# A minibinder against a CheW-like domain

A leucine sits in a loop of this target, a CheW-like domain-containing protein from Alphaproteobacteria, directly after three consecutive arginines. It gives the site a hydrophobic side chain amid positive charge. Every structure and binding effect described here was computed, and none was measured.

Target sequence: MLFLHFRIGEGSYALAAERIVEIVPLAPLRTIRQGPDTADLPTDQSFEYRGQFVPVIDLCLLDLGRPARRRLSTRIIIVRHPGVPDALLGMIAEHATAMLRLEPEDFAPFAKGPDGLIQRVDLPDLLPPAMLDGTLRIEAHP

Starting binder, 82 residues: MKLTKVEMDDEAIYFYLEDKDEPFTISFQEIESQLGFYKLGEDLTPENFKSFAKDLINYLNENYDLDLTDEDIEILYEELFN

Predicted complex (target, then binder):
């Protein structure tokens, strides 16, 4: 199976490539103005992807309290919302640059990677429950 | 003239040269158009970064008379990628 390797701080993680629509450069983010369709999201950040408004979470900010560093290796990982058809979500991660061929059995519980031990994750491990909810809304706050 | 620092934002890379007040600036659009191989942020990996950096240095030296060398690859890696 193919897995995207990425980092959150010193931690290394693998997400199955089947979850991933596309990995794109860290683009300019827009602060989402609150409206009827965008209230109550756990993030106020988004970017335009193929003419579509995609809410985005910075995984470093979420887990570490600091923004992801702006680097050519920092990417936005675009995934399908698991509960809302045709909806997309974005996750900012550092060093999101390598696809690894691993088997599920390689995670026992950590796989060996080029830079150390790798933990397998899925979307519930990464994202706040409010983003995974069947109601997709954008929070408009300062 | 010696490269002292490199920065980037969401549109460009900024090359700071010794004894210059303003950085040399090149847009990602120009890089992607002229180098052709690299969609920056999608195609770059640890394995291909050195090749990208050499191609960028050659392009800048040939087209903008920057005097960059292979020693500058490490600065590019640490400040743009790592």

That leucine is target Leu72, flanked by Arg69 to Arg71 on one side and Ser73 and Arg75 on the other. The site also took in the target's stretch from Ile23 to Pro28, along with its His95 and Thr97. A script chose substitutions in the binder, and each mutant was compared with the parent, meaning the best design up to that point.

## The rim and the surroundings of target Leu72

The first mutant changed three loop residues: Asp9 to Glu, Asp10 to Asn and Thr45 to Val. Asp10 had rested against target Pro28, while Asp9 and Thr45 had only grazed target Arg70 and Thr97, respectively. The predicted change in binding was a large decrease. None of the new residues held a steady contact, and binder Phe81 left target Thr97. Losing an acid near the arginines may have contributed.

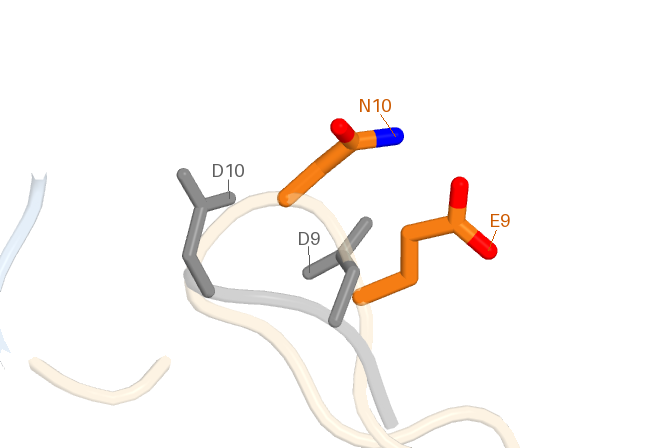
Asp10 to Asn and Asp9 to Glu, with the parent laid onto the new pose, old side chains gray, new ones orange and no target residue (blue elsewhere) near enough to draw. Throughout, dashed lines are the polar contacts of just the one model drawn; the text follows the consensus of the predictions, so the two can differ.

Phe15 to Leu, Phe28 to Glu and Asn82 to Asp came next. Phe15, in the second strand, had no lasting contact; Phe28, in the first helix, lay against target Leu72; and the terminal Asn82 hydrogen-bonded through its backbone to target Arg71. Binding dropped sharply, per the model, and the mutant could not be placed reliably. A carboxylate beside the target's leucine was a plausible cause, though not an isolated one.

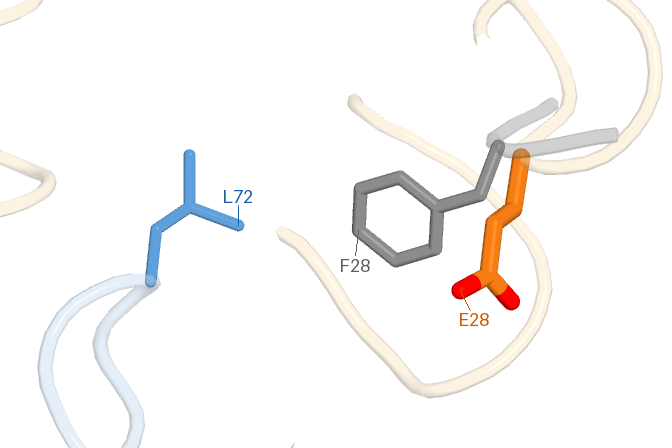
Phe28 to Glu beside target Leu72, with the mutant laid onto the parent's pose.

Asp10 to Asn returned with Leu40 to Ala and Phe52 to Arg. Asp10 had met target Pro28, loop residue Leu40 had brushed target Pro25 and Leu72, and Phe52, in the second helix, had brushed the same leucine. Modelled binding moved far downward, with no dependable pose. Removing two hydrophobic side chains may have disturbed the binder's own core as well as the interface.

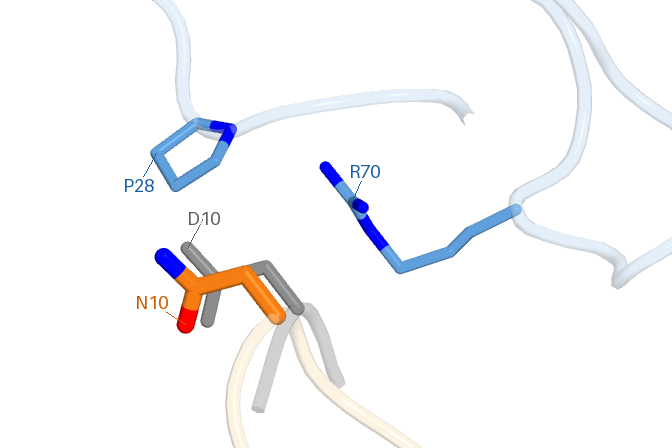
Asp10 to Asn near target Pro28 and Arg70, overlaid on the parent's pose.

## The C-terminal helix

Glu79 to Ala, Leu80 to Val and Phe81 to Ala altered the end of the third helix. Glu79 had skimmed target Arg71. Leu80 had touched target Leu72 and shared a backbone-to-backbone hydrogen bond with it. Phe81 had covered target Leu72, Ser73 and Thr97, its backbone bonding to the serine. The prediction was a large decrease in binding, and the placement became uncertain. The smaller side chains probably left too little hydrophobic surface.

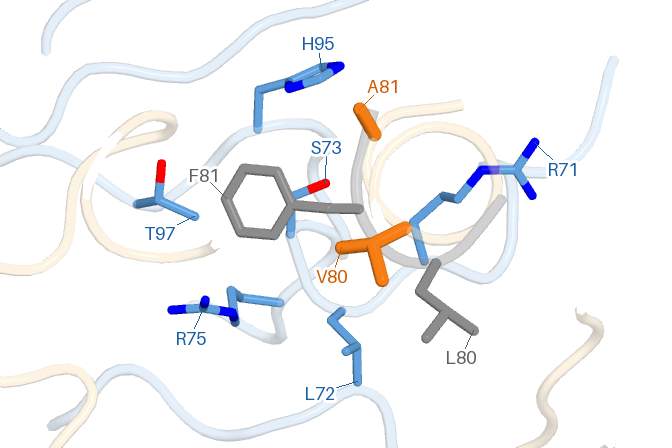
Phe81 to Ala and Leu80 to Val in the parent's pose, near target Leu72, Ser73 and Thr97.

Another mutant combined Asp9 to Tyr, Leu44 to Asn and Phe81 to His. Asp9 had grazed target Arg70, and both Phe81 and loop residue Leu44 had leaned on target Leu72, with the Leu44 backbone bonded to target Arg75. Binding fell steeply in the model, which found no trustworthy pose. Two neighbours of the target's leucine had become polar at once, a likely burden.

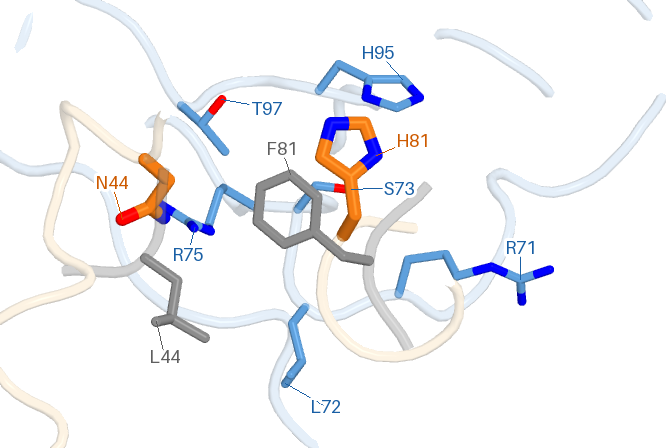
Phe81 to His and Leu44 to Asn in the parent's pose, near target Leu72, Arg75 and Thr97.

Phe81 to His was also tried with Leu40 to Phe and Glu79 to Arg. Besides the ring over target Leu72, Ser73 and Thr97, this replaced light contacts from Leu40 to target Pro25 and Leu72 and from Glu79 to target Arg71. Relative to the parent, computed binding moved far downward, again without a reliable placement. An arginine facing the target's own arginines may have added repulsion.

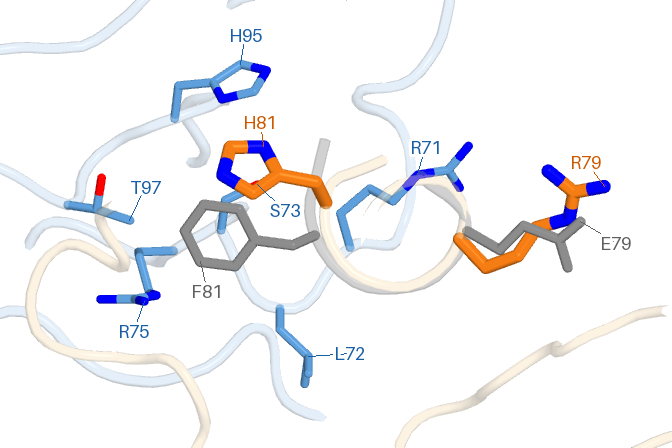
Phe81 to His and Glu79 to Arg in the parent's pose, near target Arg71, Leu72 and Ser73.

## The loop facing target Arg75

Asp10 to Met, Glu42 to Asp and Glu78 to Asn were made together. Asp10 had touched target Pro28, and Glu78, in the third helix, had skimmed target Arg71. Loop residue Glu42 had lain along target Val24 and Pro25, close to the like charge of target Glu22. The predicted result was a large decrease in binding. Met10 spread over target Leu26, Ala27 and Pro28, but Asp42 only grazed target Arg75 and Asn78 stayed marginal. Binder Phe81 lost target Leu72 and Thr97, and the Leu44 backbone bond switched from target Arg75 to Thr97. The new rim contacts apparently did not make up for the central losses.

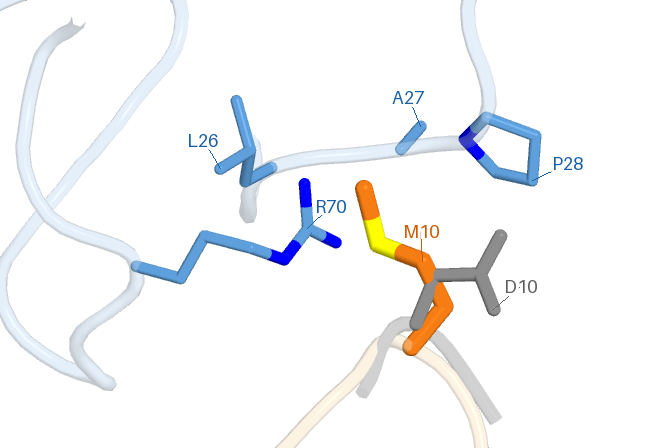
Asp10 to Met beside target Leu26, Ala27, Pro28 and Arg70.

Leu44 to Met, alone, replaced a residue that touched target Leu72 and bonded through its backbone to target Arg75. Binding dropped, per the model. Met44 turned to target Thr97 for both packing and a backbone bond. Binder Leu40 picked up the contacts it had left, but binder Phe81 lost target Leu72 and Thr97. The longer, more flexible side chain may have crowded that ring.

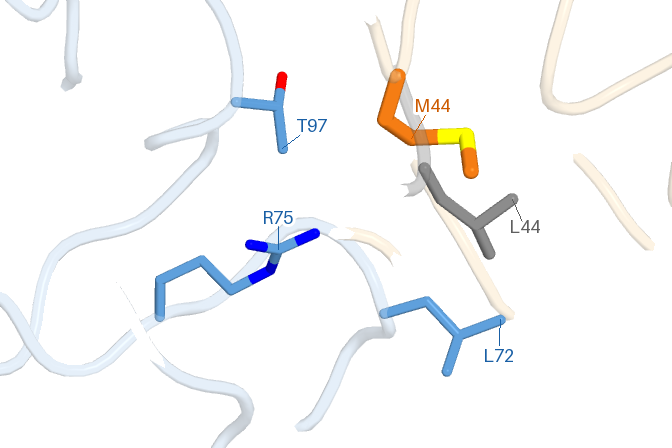
Leu44 to Met among target Leu72, Arg75 and Thr97.

Gly41 to Glu changed a loop residue whose backbone hydrogen-bonded to target Arg75. Modelled binding moved a long way downward. Glu41 merely brushed target Leu72 and Arg75, forming no salt bridge, and binder Leu80 lost its packing against the leucine. Glycine's small size or backbone freedom probably allowed the close approach that the hydrogen bond required.

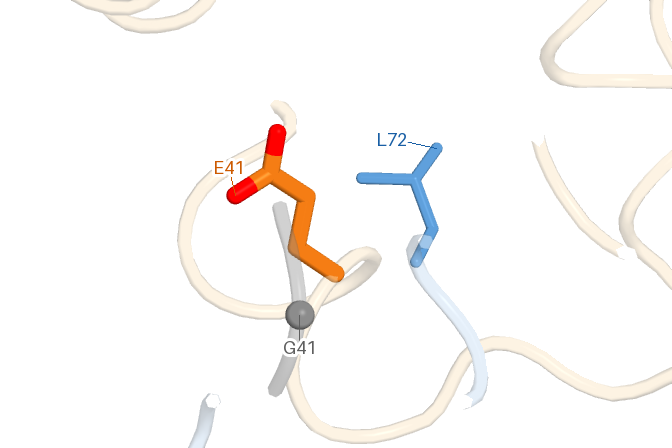
Gly41 to Glu near target Leu72, with the parent laid onto the new pose.

## Along the target's arginine loop

Met8 to His replaced a first-strand side chain that had stretched along target Arg70, Arg71 and Leu72. The predicted change in binding was a decrease. His8 hydrogen-bonded to the backbone of target Arg70 but gave up the packing, and binder Phe81 lost target Leu72. Arginine has a hydrocarbon stem beneath its charge, and methionine probably suited those stems better than a polar ring did.

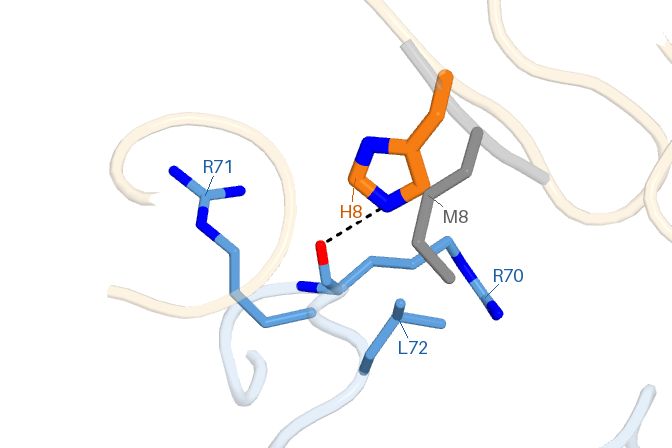
Met8 to His beside target Arg70, Arg71 and Leu72.

The next mutant carried Asp10 to Glu, Glu79 to Asp and Phe81 to Trp. The old residues had, in turn, touched target Pro28, skimmed target Arg71, and covered target Leu72, Ser73 and Thr97. Binding rose, per the model, and this mutant became the parent. Trp81 kept the phenylalanine's contacts, including its backbone bond, and the Asp79 backbone bonded to target Arg71. Glu10 only grazed target Pro28 and Arg70. Elsewhere, binder Asn82 gained a backbone bond to target Arg69, and binder Glu42 left target Pro25. The broader ring and new bonds may have helped, but the credit could not be divided.

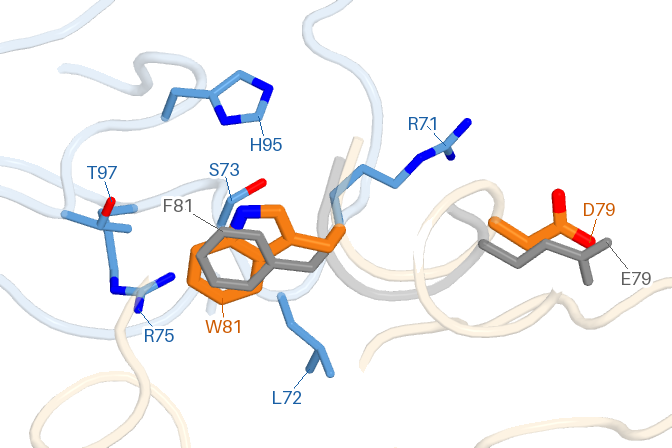
Phe81 to Trp and Glu79 to Asp near target Arg71, Leu72, Ser73 and Thr97.

Glu10 to Phe, Leu44 to Val and Asn82 to Gln followed. Glu10 had grazed target Pro28 and Arg70, Leu44 had engaged target Leu72 and Arg75, and the Asn82 backbone had bonded to target Arg69. Against the new parent, computed binding moved far downward. With no credible pose, the contacts offered no explanation.

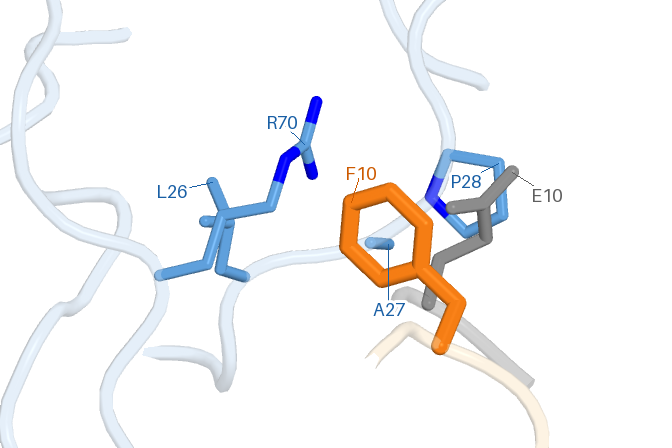
Glu10 to Phe beside target Leu26, Ala27, Pro28 and Arg70.

Leu44 to Lys came with Phe52 to Val and Asn82 to Asp. Leu44 and, faintly, Phe52 had touched target Leu72, while the backbones of Leu44 and Asn82 had bonded to target Arg75 and Arg69, respectively. The prediction was a large decrease in binding, with the placement unresolved. A lysine close to target Arg75 was one possible liability, and the missing ring another.

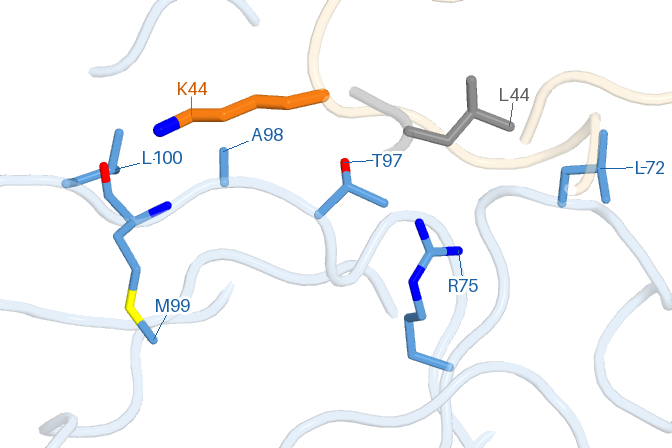
Leu44 to Lys in the parent's pose, near target Leu72, Arg75 and Thr97.

Trp81 to His tested the ring over target Leu72, Ser73 and Thr97 by itself. Binding dropped in the model, and the pose shifted. His81 kept its contact and backbone bond with target Ser73 but lost the other two residues. A new salt bridge from binder Glu10 to target Arg70 did not compensate. Histidine was probably too small and polar for the patch, consistent with the earlier mutants that contained it.

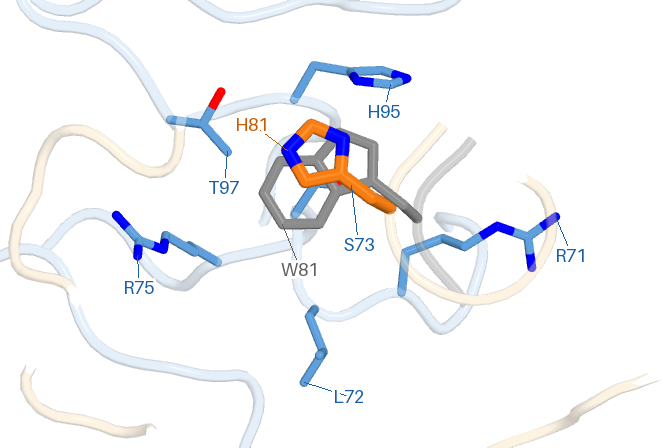
Trp81 to His near target Leu72, Ser73 and Thr97.

Glu42 to Asn, Pro46 to Asp and Asn82 to Phe were then combined. Glu42 had sat near target Glu22, Pro46 in the second helix had brushed target Thr97, and Asn82 had bonded to target Arg69. Modelled binding moved downward. Asn42 hydrogen-bonded to the backbone of target Ile23, Asp46 grazed target His95, Thr97 and Ala98, and the Phe82 backbone bonded to target Arg71. Binder Glu10 also paired with target Arg70. These contacts did not explain the decline.

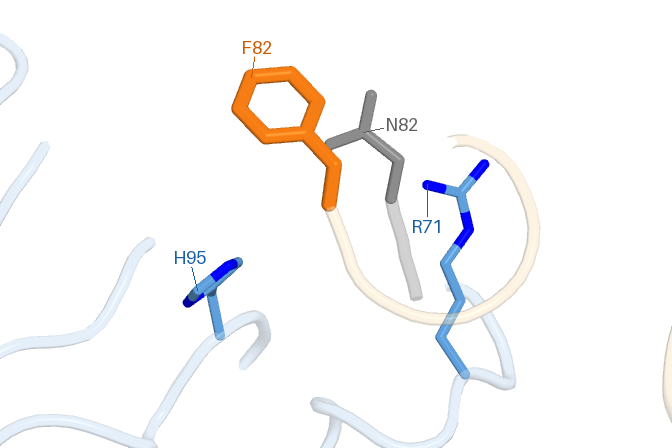
Asn82 to Phe beside target Arg71 and His95.

Met8 to Asp put an acid where methionine had lain along target Arg70, Arg71 and Leu72. The predicted change in binding was a large decrease. Asp8 formed a salt bridge with target Arg70, but the packing disappeared. As with histidine, a polar interaction seemed a poor exchange for hydrophobic reach.

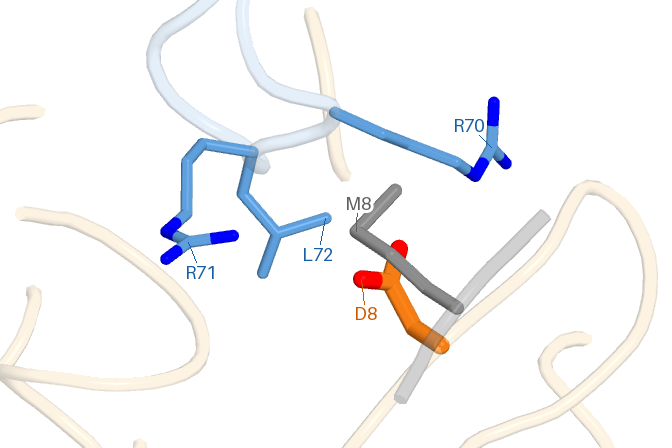
Met8 to Asp beside target Arg70, Arg71 and Leu72.

## Between target Val24 and Arg75

Glu42 to Leu replaced the acid lying near target Glu22. Binding rose, per the model, and the mutant became the parent. Leu42 settled against target Val24, Pro25 and Arg75. Binder Phe37 and Leu40 gained contacts with target Leu72 and Pro25, respectively, although binder Leu44 eased off the leucine and Asn82 lost its bond to target Arg69. Leucine probably both relieved repulsion and covered a nonpolar patch, a combination that neither aspartate nor asparagine had offered.

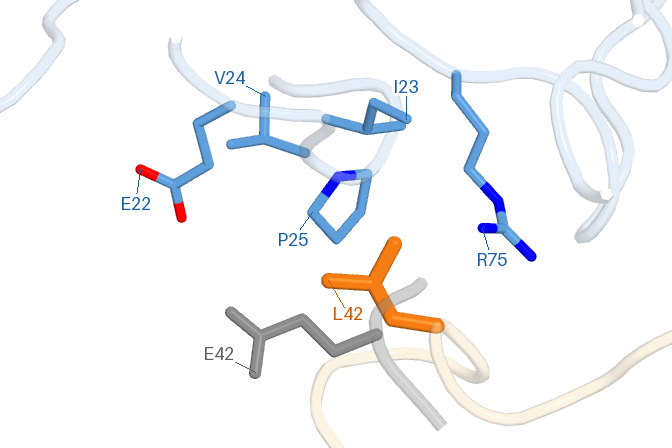
Glu42 to Leu among target Glu22, Ile23, Val24, Pro25 and Arg75.

Phe37 to Trp, Leu40 to Phe and Asp79 to Glu came together. Loop residue Phe37 had touched target Leu72, Leu40 had touched target Pro25, and the Asp79 backbone had bonded to target Arg71. Computed binding moved downward relative to the parent. Trp37 made no steady contact, Phe40 turned to target Leu72 and bonded through its backbone to target Arg75, and Glu79 kept the old bond. Binder Leu42 lost its packing on target Arg75, so the larger rings may have unsettled the loop.

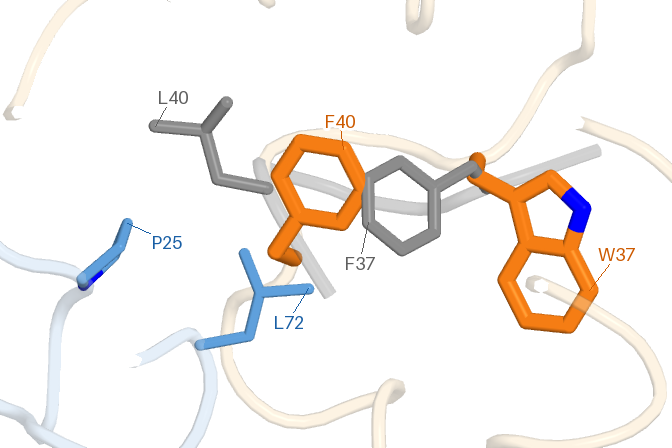
Leu40 to Phe and Phe37 to Trp near target Pro25 and Leu72.

Leu44 to Ile changed a residue that by then only grazed target Leu72, Arg75 and Thr97. The predicted change in binding was an increase, and the substitution was kept. The Ile44 backbone bonded to target Arg75, while binder Glu10 gained packing against target Leu26 and Ala27 and a salt bridge with target Arg70. Binder Phe37, Leu40 and Leu42 each gave up some packing. Isoleucine may have steadied the loop where flexible methionine had not. Branching alone was a doubtful explanation, since the similarly branched valine had appeared in an unsuccessful triple mutant.

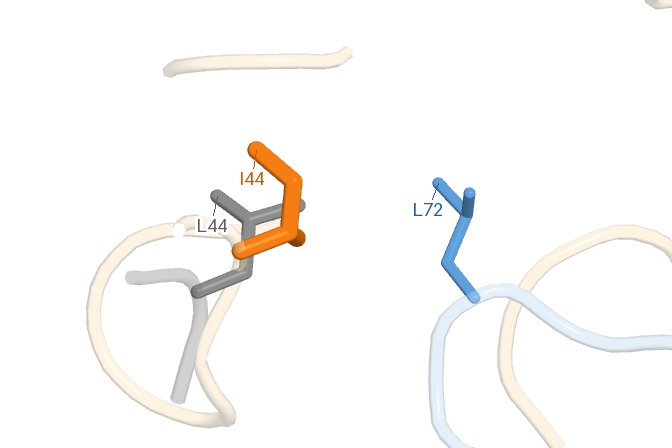
Leu44 to Ile near target Leu72.

## The whole interface

That mutant was the best overall, with a confidently modelled interface and predicted binding far above the start. It carried Asp10 to Glu, Glu42 to Leu, Leu44 to Ile, Glu79 to Asp and Phe81 to Trp.

Final binder: MKLTKVEMDEEAIYFYLEDKDEPFTISFQEIESQLGFYKLGLDITPENFKSFAKDLINYLNENYDLDLTDEDIEILYEDLWN

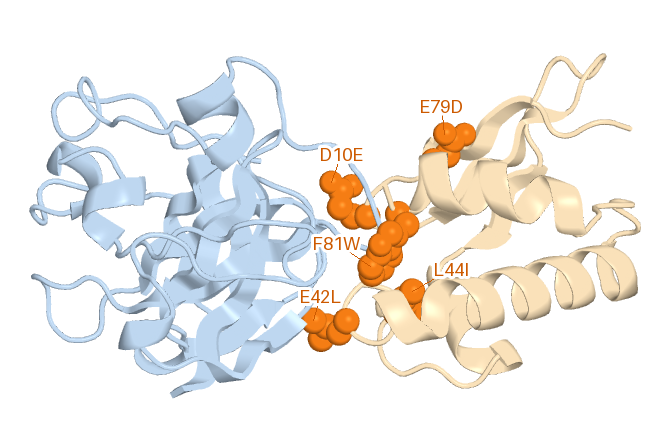
The final complex, with the target pale blue, the binder pale orange and side chains that differ from the start as orange spheres.

The predictions favored hydrophobic cover around target Leu72, supplied by binder Met8, Phe28, Phe52 and Trp81. Position 8 suited a long nonpolar side chain, and position 81 a large aromatic one that also reached target Ser73 and Thr97. In the binder's loop they favored glycine at 41, leucine at 42 against target Ile23 to Pro25, and isoleucine at 44.

The modelled hydrogen bonds came from the binder's backbone: positions 41, 42 and 44 to target Arg75, positions 78, 79 and 82 to target Arg71, position 80 to target Leu72 and position 81 to target Ser73. Binder Glu10 paired with target Arg70 at the rim, although that substitution was never tested alone.

The predictions disfavored polar replacements at binder positions 8 and 81, glutamate at 41, methionine at 44 and an acid near target Glu22. Despite all the target's arginines, they did not reward trading hydrophobic packing near its Leu72 for a salt bridge.